A proline at the start of a helix sits in the middle of this site, among hydrophobic side chains bordered by polar and charged ones. The target is a carboxymuconolactone decarboxylase-like domain-containing protein from Geobacteraceae, and the binder is a nanobody (VHH). All structures and binding outcomes here come from computer prediction, not from laboratory measurement.

Target sequence: MELNDRIRELIAVGASITANCQPCLQIHVEKAIKAGADPQEVAVAIEIGNRVRKGAAAKMDVFSSNIHAASAPAAGGAVMEGNGYQFLGP

Starting nanobody: EVQLVESGGGVVQPGGSLRLSCAASGSTSSAYAAAWYRQAPGKQRELVALIISEGVKYSADSVKGRFTISRVNAKDTVYLQMNSLRPEDTALYYCYMVYVRGGILSDYWGQGTLVTVSS

Here is the predicted structure of the unmutated complex.
């Protein structure tokens, strides 16, 4: 079974959101529309990608908290705003 | 309930410009997608331009380089700047917005604003 181009590009839209790739998003939104997707379908693809990205961020926060707790003394308090590579959660 | 109100339509000569506005009222969040469609007499409604929540824009090939969609996220207002207008651009222009909250999709249409390009 082969996915048609509309579905393939909508999947790519969601993946672009999850990967946080703005140039990818520009390309795949245009391709999706040209392949017959409507704005409603694009909106759903974006929402799904954001949901996956948010879920991944939450799991990383748990992971970094566990690493911090395992390597730091019980005197917690070194909590800083972080990018994706900080071991401290909010 | 979200209500979309279009404005800015009118009669203009070929080569002229118009700016359409679409104001959303009653919304509690910004739309995930906003679009302009048009429908000329006897033709099917067609997508003219799209802007998504990440700021990415699309314009149909027939209007690319002449029409530009933009939005003001704080007011959930969408614009269509129409330059170098041609008689074939004559149509009823509709605003369309898509909201997604908690996985639930809601979409809304405006009633349309008429653009007439005549020589």
């Amino acid at each position: 079974m082969e996915l048609n181009d509309r579905i393939r590009e909508l999947i790519a839209v969601g993946a672009s959101i999850t990967a946080n790739c703005q140039p990818c998003l520009q390309i795949h939104v245009e391709k999706a529309i040209k392949a017959g997707a409507d704005p409603q379908e694009v909106a759903v693809a974006i929402e799904i990608g954001n949901r996956v990205r948010k879920g991944a961020a939450a799991k990383m926060d748990v992971f970094s908290s566990n690493i911090h707790a395992a390597s730091a003394p019980a005197a917690g308090g070194a909590v800083m705003e972080g990018n994706g590579y900080q071991f401290l959660g909010p | 309930e979200v209500q979309l109100v279009e404005s800015g339509g009118g009669v203009v000569q070929p080569g002229g410009s118009l700016r359409l506005s679409c104001a959303a009222s009653g919304s509690t969040s910004s739309a995930y997608a906003a679009a302009w469609y048009r429908q000329a007499p006897g033709k099917q409604r067609e997508l003219v331009a799209l802007i998504i929540s990440e700021g990415v824009k699309y314009s149909a090939d027939s209007v690319k380089g002449r029409f530009t969609i933009s939005r003001v996220n704080a007011k959930d207002t969408v614009y269509l700047q129409m330059n170098s207008l041609r008689p074939e651009d004559t149509a009823l222009y509709y605003c369309y917005m898509v909201y997604v909250r908690g996985g639930i999709l809601s979409d809304y249409w405006g009633q349309g604003t008429l653009v007439t390009v005549s020589s």

Residues are numbered sequentially along each chain, not by an antibody scheme. Every substitution is in the binder, and each candidate is compared with the parent, the best design up to that point.

## Candidate 1: positions 52 and 103

The predicted interaction between the target and the I52→R + G103→Q variant suffers greatly, and the parent stays. The original I52, in CDR2, lies against target L25 and I46, while G103, in CDR3, only grazes target E47 and R51. The variant has no reliable binding pose. A charge in a hydrophobic patch is a plausible cause, but the two substitutions cannot be separated.

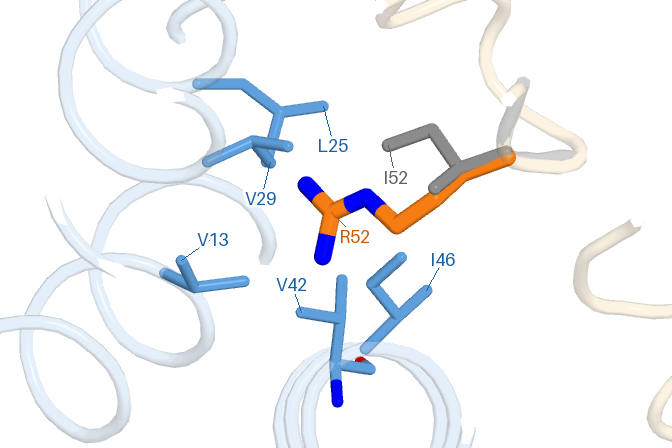
I52→R laid onto the parent's pose, with the old side chain gray, the new one orange and target residues, including L25, V29 and I46, blue. Only one of the repeated predictions is pictured each time, with dashes for its possible hydrogen bonds; the text goes by what most predictions agree on, which may be fewer bonds.

## Candidate 2: positions 32 and 56

With Y32→K + V56→Q, predicted binding holds, and the parent is kept. In CDR1, lysine retains the tyrosine's contacts with target A43 and I46 and turns the contact with target E47 into a salt bridge. In CDR2, glutamine still meets target L25 and Q26 but loses V29. Either both changes matter little or they cancel.

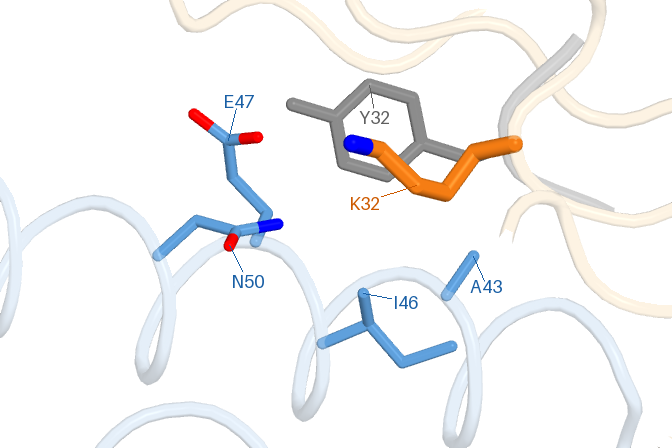
Y32→K beside target A43, I46, E47 and N50.

## Candidate 3: positions 58 and 103

Introduced into this binder, Y58→W + G103→Y is a predicted setback and is dropped. Tryptophan in CDR2 keeps the tyrosine's contacts with target E30 and I33 but not K34, and the new Y103 reaches target R51. Framework residues D61 and K64 also lose touch with target K34, which removes a salt bridge along with a like-charge pairing. The added bulk may disturb this edge of the interface.

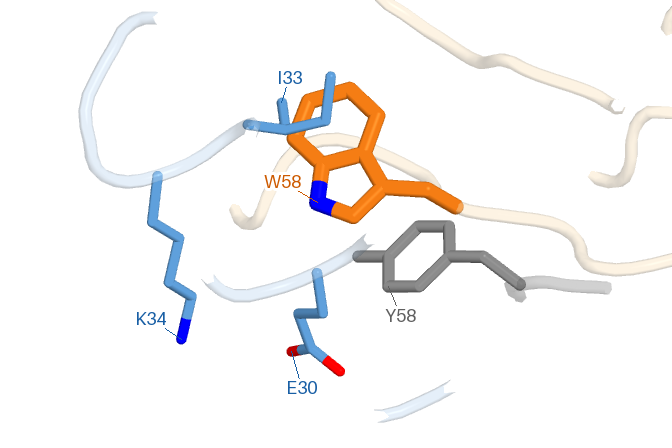
Y58→W beside target E30, I33 and K34.

## Candidate 4: position 33

With A33→I, predicted binding improves, and this candidate becomes the parent. The CDR1 alanine hardly reaches target P39 and A43, whereas isoleucine rests on both and on target V42. The larger hydrophobic side chain probably fills an empty space. Neighbors adjust too: binder Y32 gains hydrogen bonds to target E47 and N50, binder I52 moves from target L25 to V29, and binder L50 and E54 lose some packing.

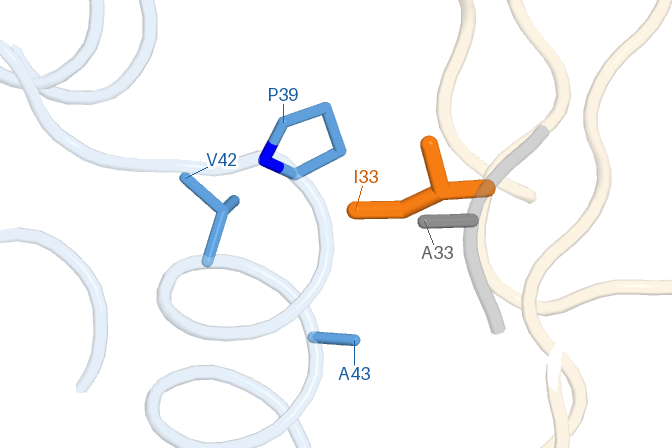
A33→I beside target P39, V42 and A43.

## Candidate 5: positions 54 and 98

The modelled interaction with the E54→L + V98→W variant suffers badly, so neither substitution is kept. In CDR2, E54 has no stable partner, and leucine only brushes target I17 and L25. In CDR3, tryptophan extends the valine's contact with target A43 to V44. However, binder Y32 loses target E47 and binder Y96 loses target P39, suggesting that the large ring displaces its neighbors.

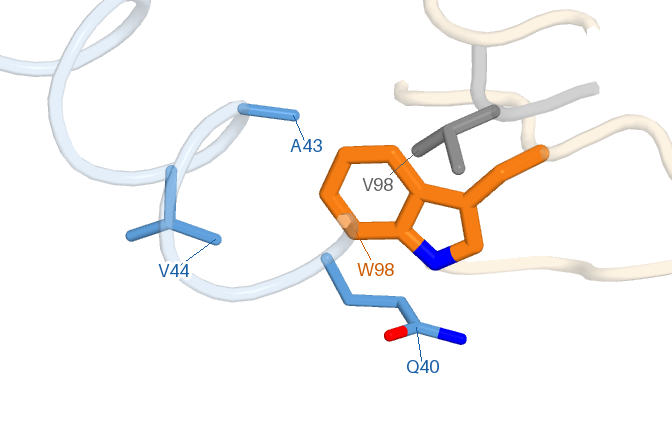
V98→W beside target Q40, A43 and V44.

## Candidate 6: positions 31 and 101

For A31→P + R101→S, predicted binding holds, and the parent stays. Neither CDR1 position 31 nor CDR3 position 101 makes a lasting contact with the target, before or after. That probably explains the tolerance, despite some rearranged contacts elsewhere.

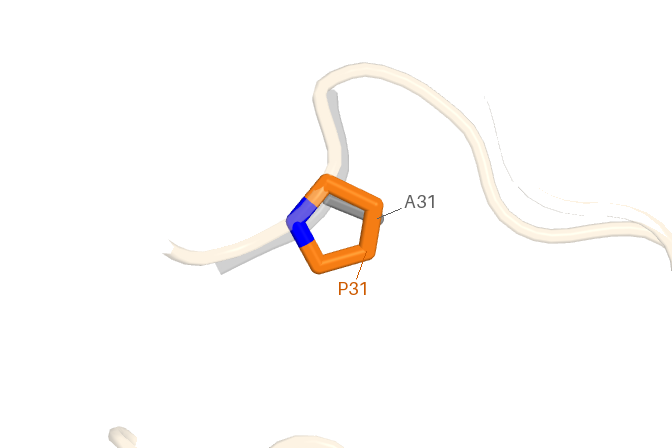
A31→P, with no target residue near enough to be drawn.

## Candidate 7: positions 96 and 98

Introduced into CDR3, Y96→R + V98→I is a predicted improvement and gives the new parent. The tyrosine lies on target P39 and Q40 and hydrogen-bonds to the latter. Arginine gives this up for a salt bridge with target D38, in the loop just before the proline. Position 98 shifts from target A43 to P39 and Q40, and binder L50 regains target I33. The pair may be complementary, with isoleucine covering the surface that tyrosine leaves.

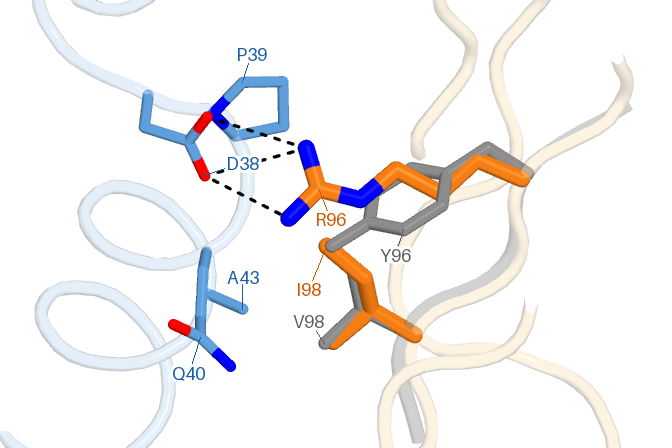
Y96→R + V98→I beside target D38, P39, Q40 and A43.

## Candidate 8: positions 98 and 103

With I98→Q + G103→N, computed binding suffers, and the parent is retained. Glutamine keeps the contacts with target P39 and Q40 and adds a hydrogen bond to the Q40 backbone. Binder N103 and the backbone of binder G102 both hydrogen-bond to target R51. These gains do not explain the decline. One possibility is that burying an amide against the proline costs more than the new bonds repay.

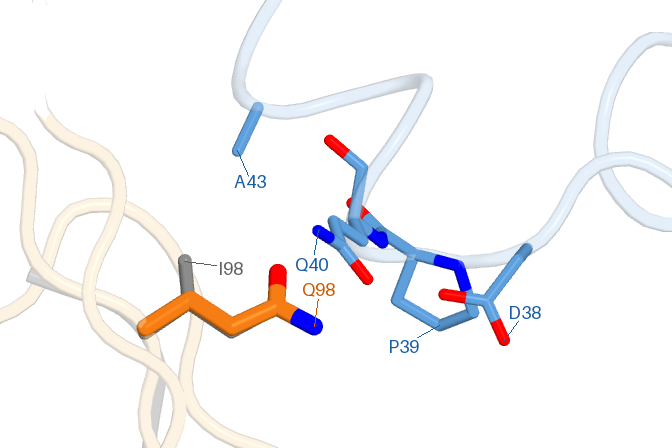
I98→Q beside target D38, P39, Q40 and A43.

## Candidate 9: positions 96 and 107

The predicted interaction with the R96→E + D107→E variant suffers, and the candidate is dropped. E96 loses the salt bridge with target D38 and only skims target P39 and Q40. Also in CDR3, E107 turns a marginal contact with target Q40 into packing and a hydrogen bond, while framework Y37 picks up target P39. Reversing the charge beside an aspartate probably outweighs these gains.

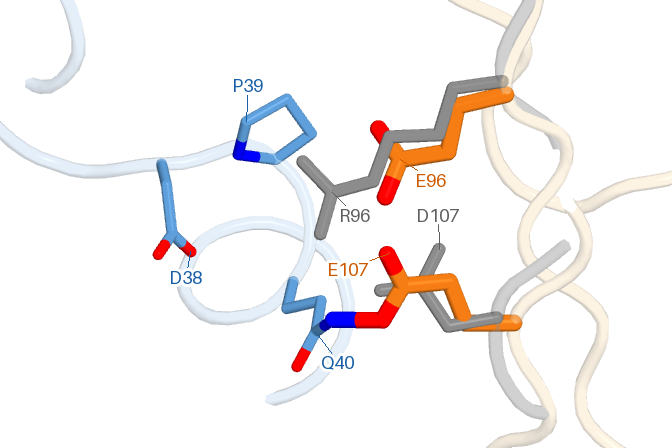
R96→E + D107→E beside target D38, P39 and Q40.

## Candidate 10: positions 50 and 105

For L50→Y + L105→H, predicted binding worsens sharply, and the parent stays. The CDR2 leucine sits against target I33 and P39, and the CDR3 leucine against target V44. The variant yields no dependable pose, so its contacts are unknown. Both substitutions put a more polar ring on a hydrophobic surface, and either could be responsible.

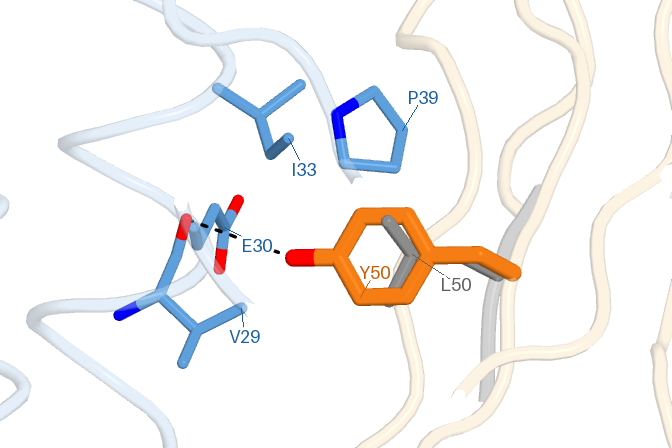
L50→Y beside target V29, E30, I33 and P39.

## Candidate 11: position 58

Introduced alone, Y58→V is predicted to be neutral and is not adopted. Valine keeps target E30 and I33, loses K34 and adds V29. An aromatic ring therefore seems unnecessary here. Losing this position's contact with target K34 is also unlikely to be the whole explanation for candidate 3.

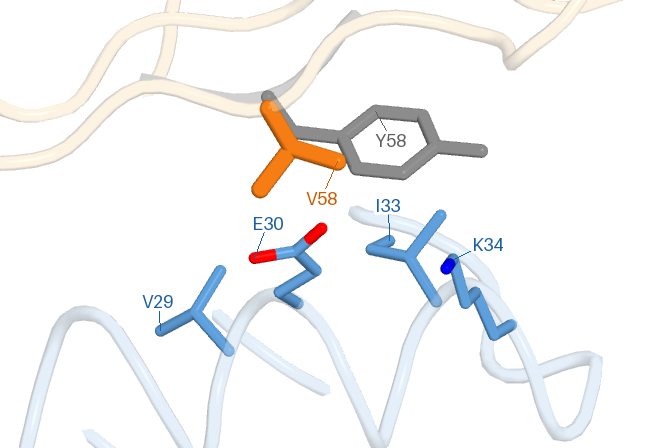
Y58→V beside target V29, E30, I33 and K34.

## Candidate 12: position 56

With V56→F, predicted binding suffers greatly, and valine is kept. In this parent it touches target Q22 and L25, whereas phenylalanine meets only Q26. The losses spread: binder Y32 no longer bonds to target N50, binder I33 leaves target V42, and binder I52 leaves target V29. Since glutamine is tolerated in candidate 2, the likely problem is the bulky, rigid ring.

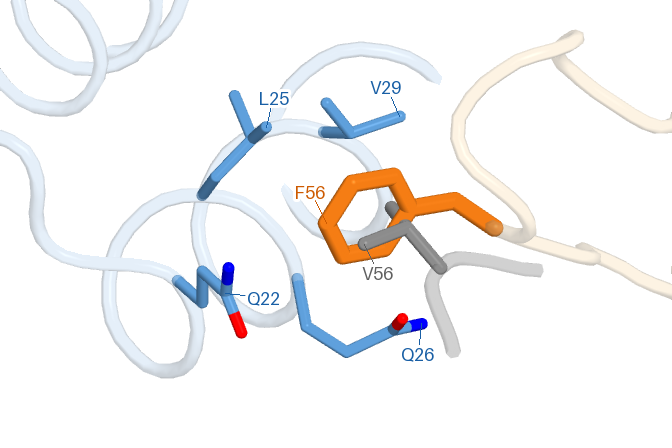
V56→F beside target Q22, L25, Q26 and V29.

## Candidate 13: positions 55 and 105

The modelled interaction with the G55→S + L105→F variant is essentially unaffected, so the parent stays. Serine in CDR2 makes a hydrogen bond to target Q22, which glycine scarcely touches. Phenylalanine spreads from target V44 onto A43 and E47, and binder V56 adds target V29. Position 105 appears to have room for a ring, but the extra contacts bring no clear predicted benefit.

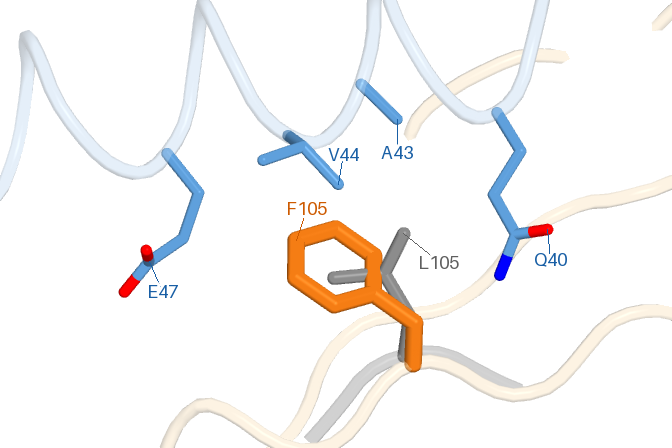
L105→F beside target Q40, A43, V44 and E47.

## Candidate 14: position 50

For L50→R, the predicted consequence is a large loss of binding, and the candidate is rejected. Leucine lies against target I33 and P39, while the arginine variant cannot be placed with confidence. This substitution stands alone, so the effect belongs to position 50. Together with candidate 10, it suggests a snug hydrophobic spot that resists larger, more polar side chains.

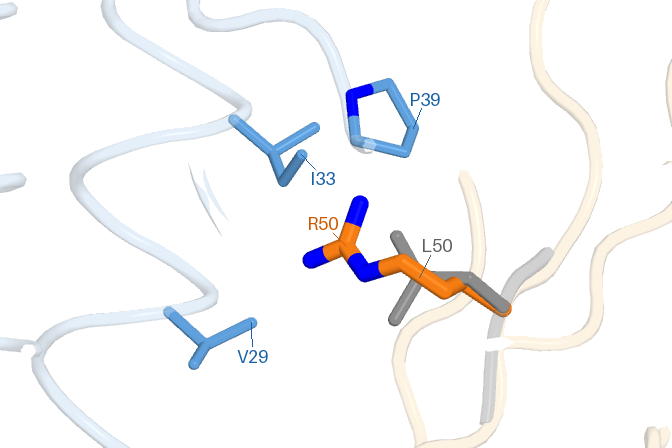
L50→R laid onto the parent's pose, beside target V29, I33 and P39.

## Candidate 15: positions 32 and 52

Introduced together, Y32→F + I52→D is a major predicted setback and is not carried forward. Phenylalanine keeps target I46 and E47 but loses A43 and the hydrogen bond to target N50. Aspartate keeps target I46 but loses V29. Binder I33 slips off target P39, although binder E54 and V56 gain contacts. As in candidate 1, a charge at position 52 is the likely cause, though it is never tested alone.

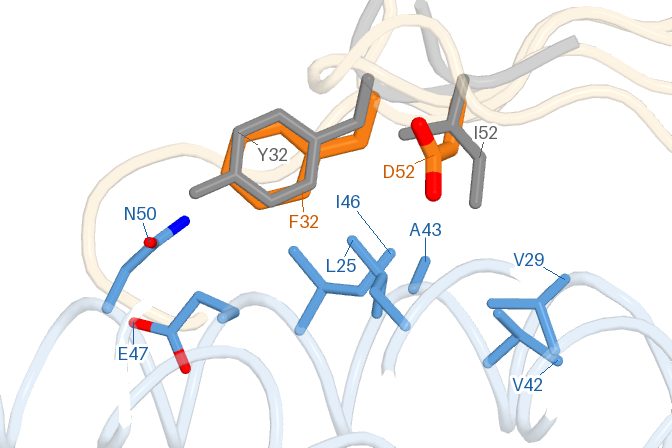
Y32→F + I52→D beside target V29, A43, I46, E47 and N50.

## Candidate 16: positions 105 and 107

With L105→I + D107→T, predicted binding is about the same, and the parent is kept. Isoleucine adds target Q40 and A43 to the contact with V44, while threonine, like aspartate, hardly meets target Q40. Binder V56 gains packing and binder R96 bonds to target Q40, but binder Y32 loses its bond to target N50. This stretch of CDR3 seems to accept modest changes.

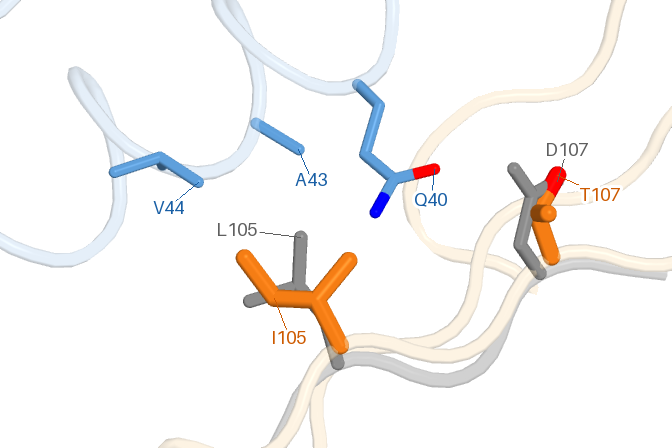
L105→I + D107→T beside target Q40, A43 and V44.

## Candidate 17: positions 32 and 54

The predicted interaction with the Y32→L + E54→D variant benefits, and it becomes the parent. Leucine keeps target A43 and I46 while giving up E47 and the hydrogen bond to target N50. Position 54, previously without a stable partner, makes a backbone hydrogen bond to target Q22, and binder V56 adds target Q26. Leucine may fit the hydrophobic surface better, or aspartate may settle CDR2.

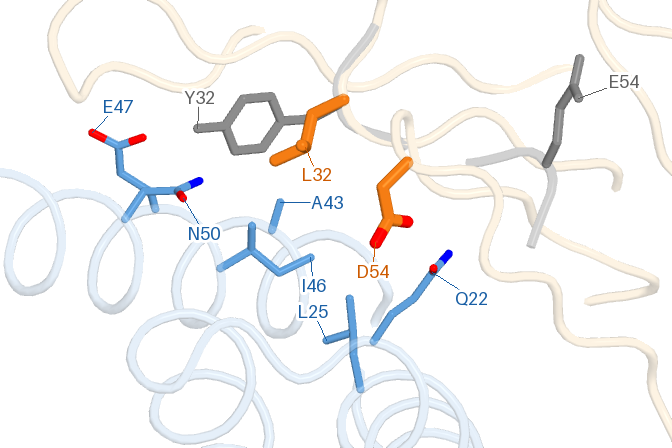
Y32→L + E54→D beside target Q22, L25, A43, I46, E47 and N50.

## Candidate 18: positions 54 and 103

For D54→E + G103→S, predicted binding holds, and the parent stays. Restoring glutamate removes the backbone bond to target Q22, while serine bonds to target R51, which glycine only grazes. Several packing contacts shift elsewhere. This hints that L32 supplies much of the preceding gain, although serine could be masking a loss at position 54.

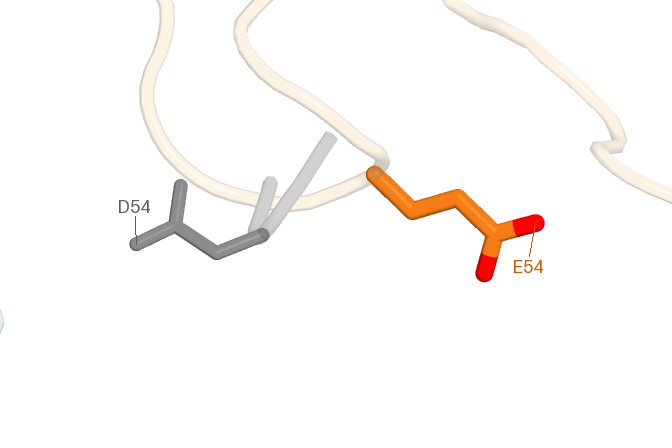
D54→E with the old binder laid onto the new pose, and no target residue near enough to be drawn.

## The resulting design

The best design is candidate 17, which carries Y32→L + A33→I + E54→D + Y96→R + V98→I. It is predicted to bind far better than the starting nanobody, and its modelled interface is confident.

Final sequence: EVQLVESGGGVVQPGGSLRLSCAASGSTSSALIAAWYRQAPGKQRELVALIISDGVKYSADSVKGRFTISRVNAKDTVYLQMNSLRPEDTALYYCRMIYVRGGILSDYWGQGTLVTVSS

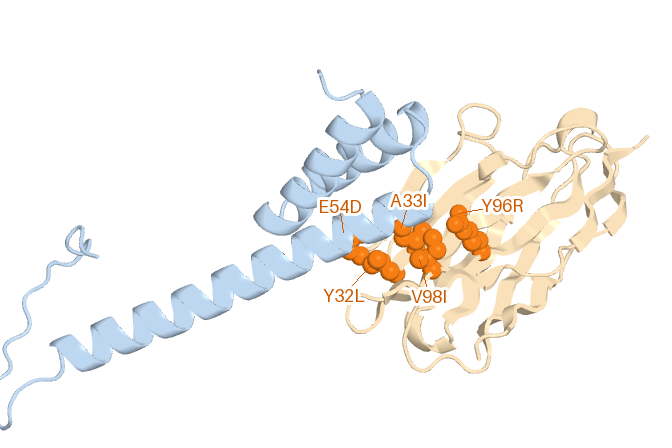
The whole final complex, with the target pale blue, the binder pale orange and the side chains that differ from the start as orange spheres.

## What this target wants

The predictions favor medium-sized aliphatic side chains over the target's hydrophobic center. Binder I33 covers target P39, V42 and A43, and is the only single substitution with a predicted gain. Binder L47 and L50 cover target I33 and P39, binder I52 meets target V29 and I46, binder L32 meets target A43 and I46, and binder I98 lies on target P39 and Q40.

Around that center, they favor a positive charge at binder position 96, opposite target D38. The final model also pairs binder D61 with target K34 and binder K64 with target E30, and has backbone bonds from binder D54 and K57 to target Q22 and Q26. Binder positions 31 and 101 appear tolerant, 58 accepts valine, and 105 accepts other hydrophobic residues.

The clearest binder substitutions to avoid are arginine at 50 and phenylalanine at 56. Paired substitutions also argue against tyrosine at 50, either charge at 52, glutamate at 96, and tryptophan or glutamine at 98. Extra contacts at the rim are not enough by themselves: no candidate that adds one from binder position 103 to target R51 improves predicted binding.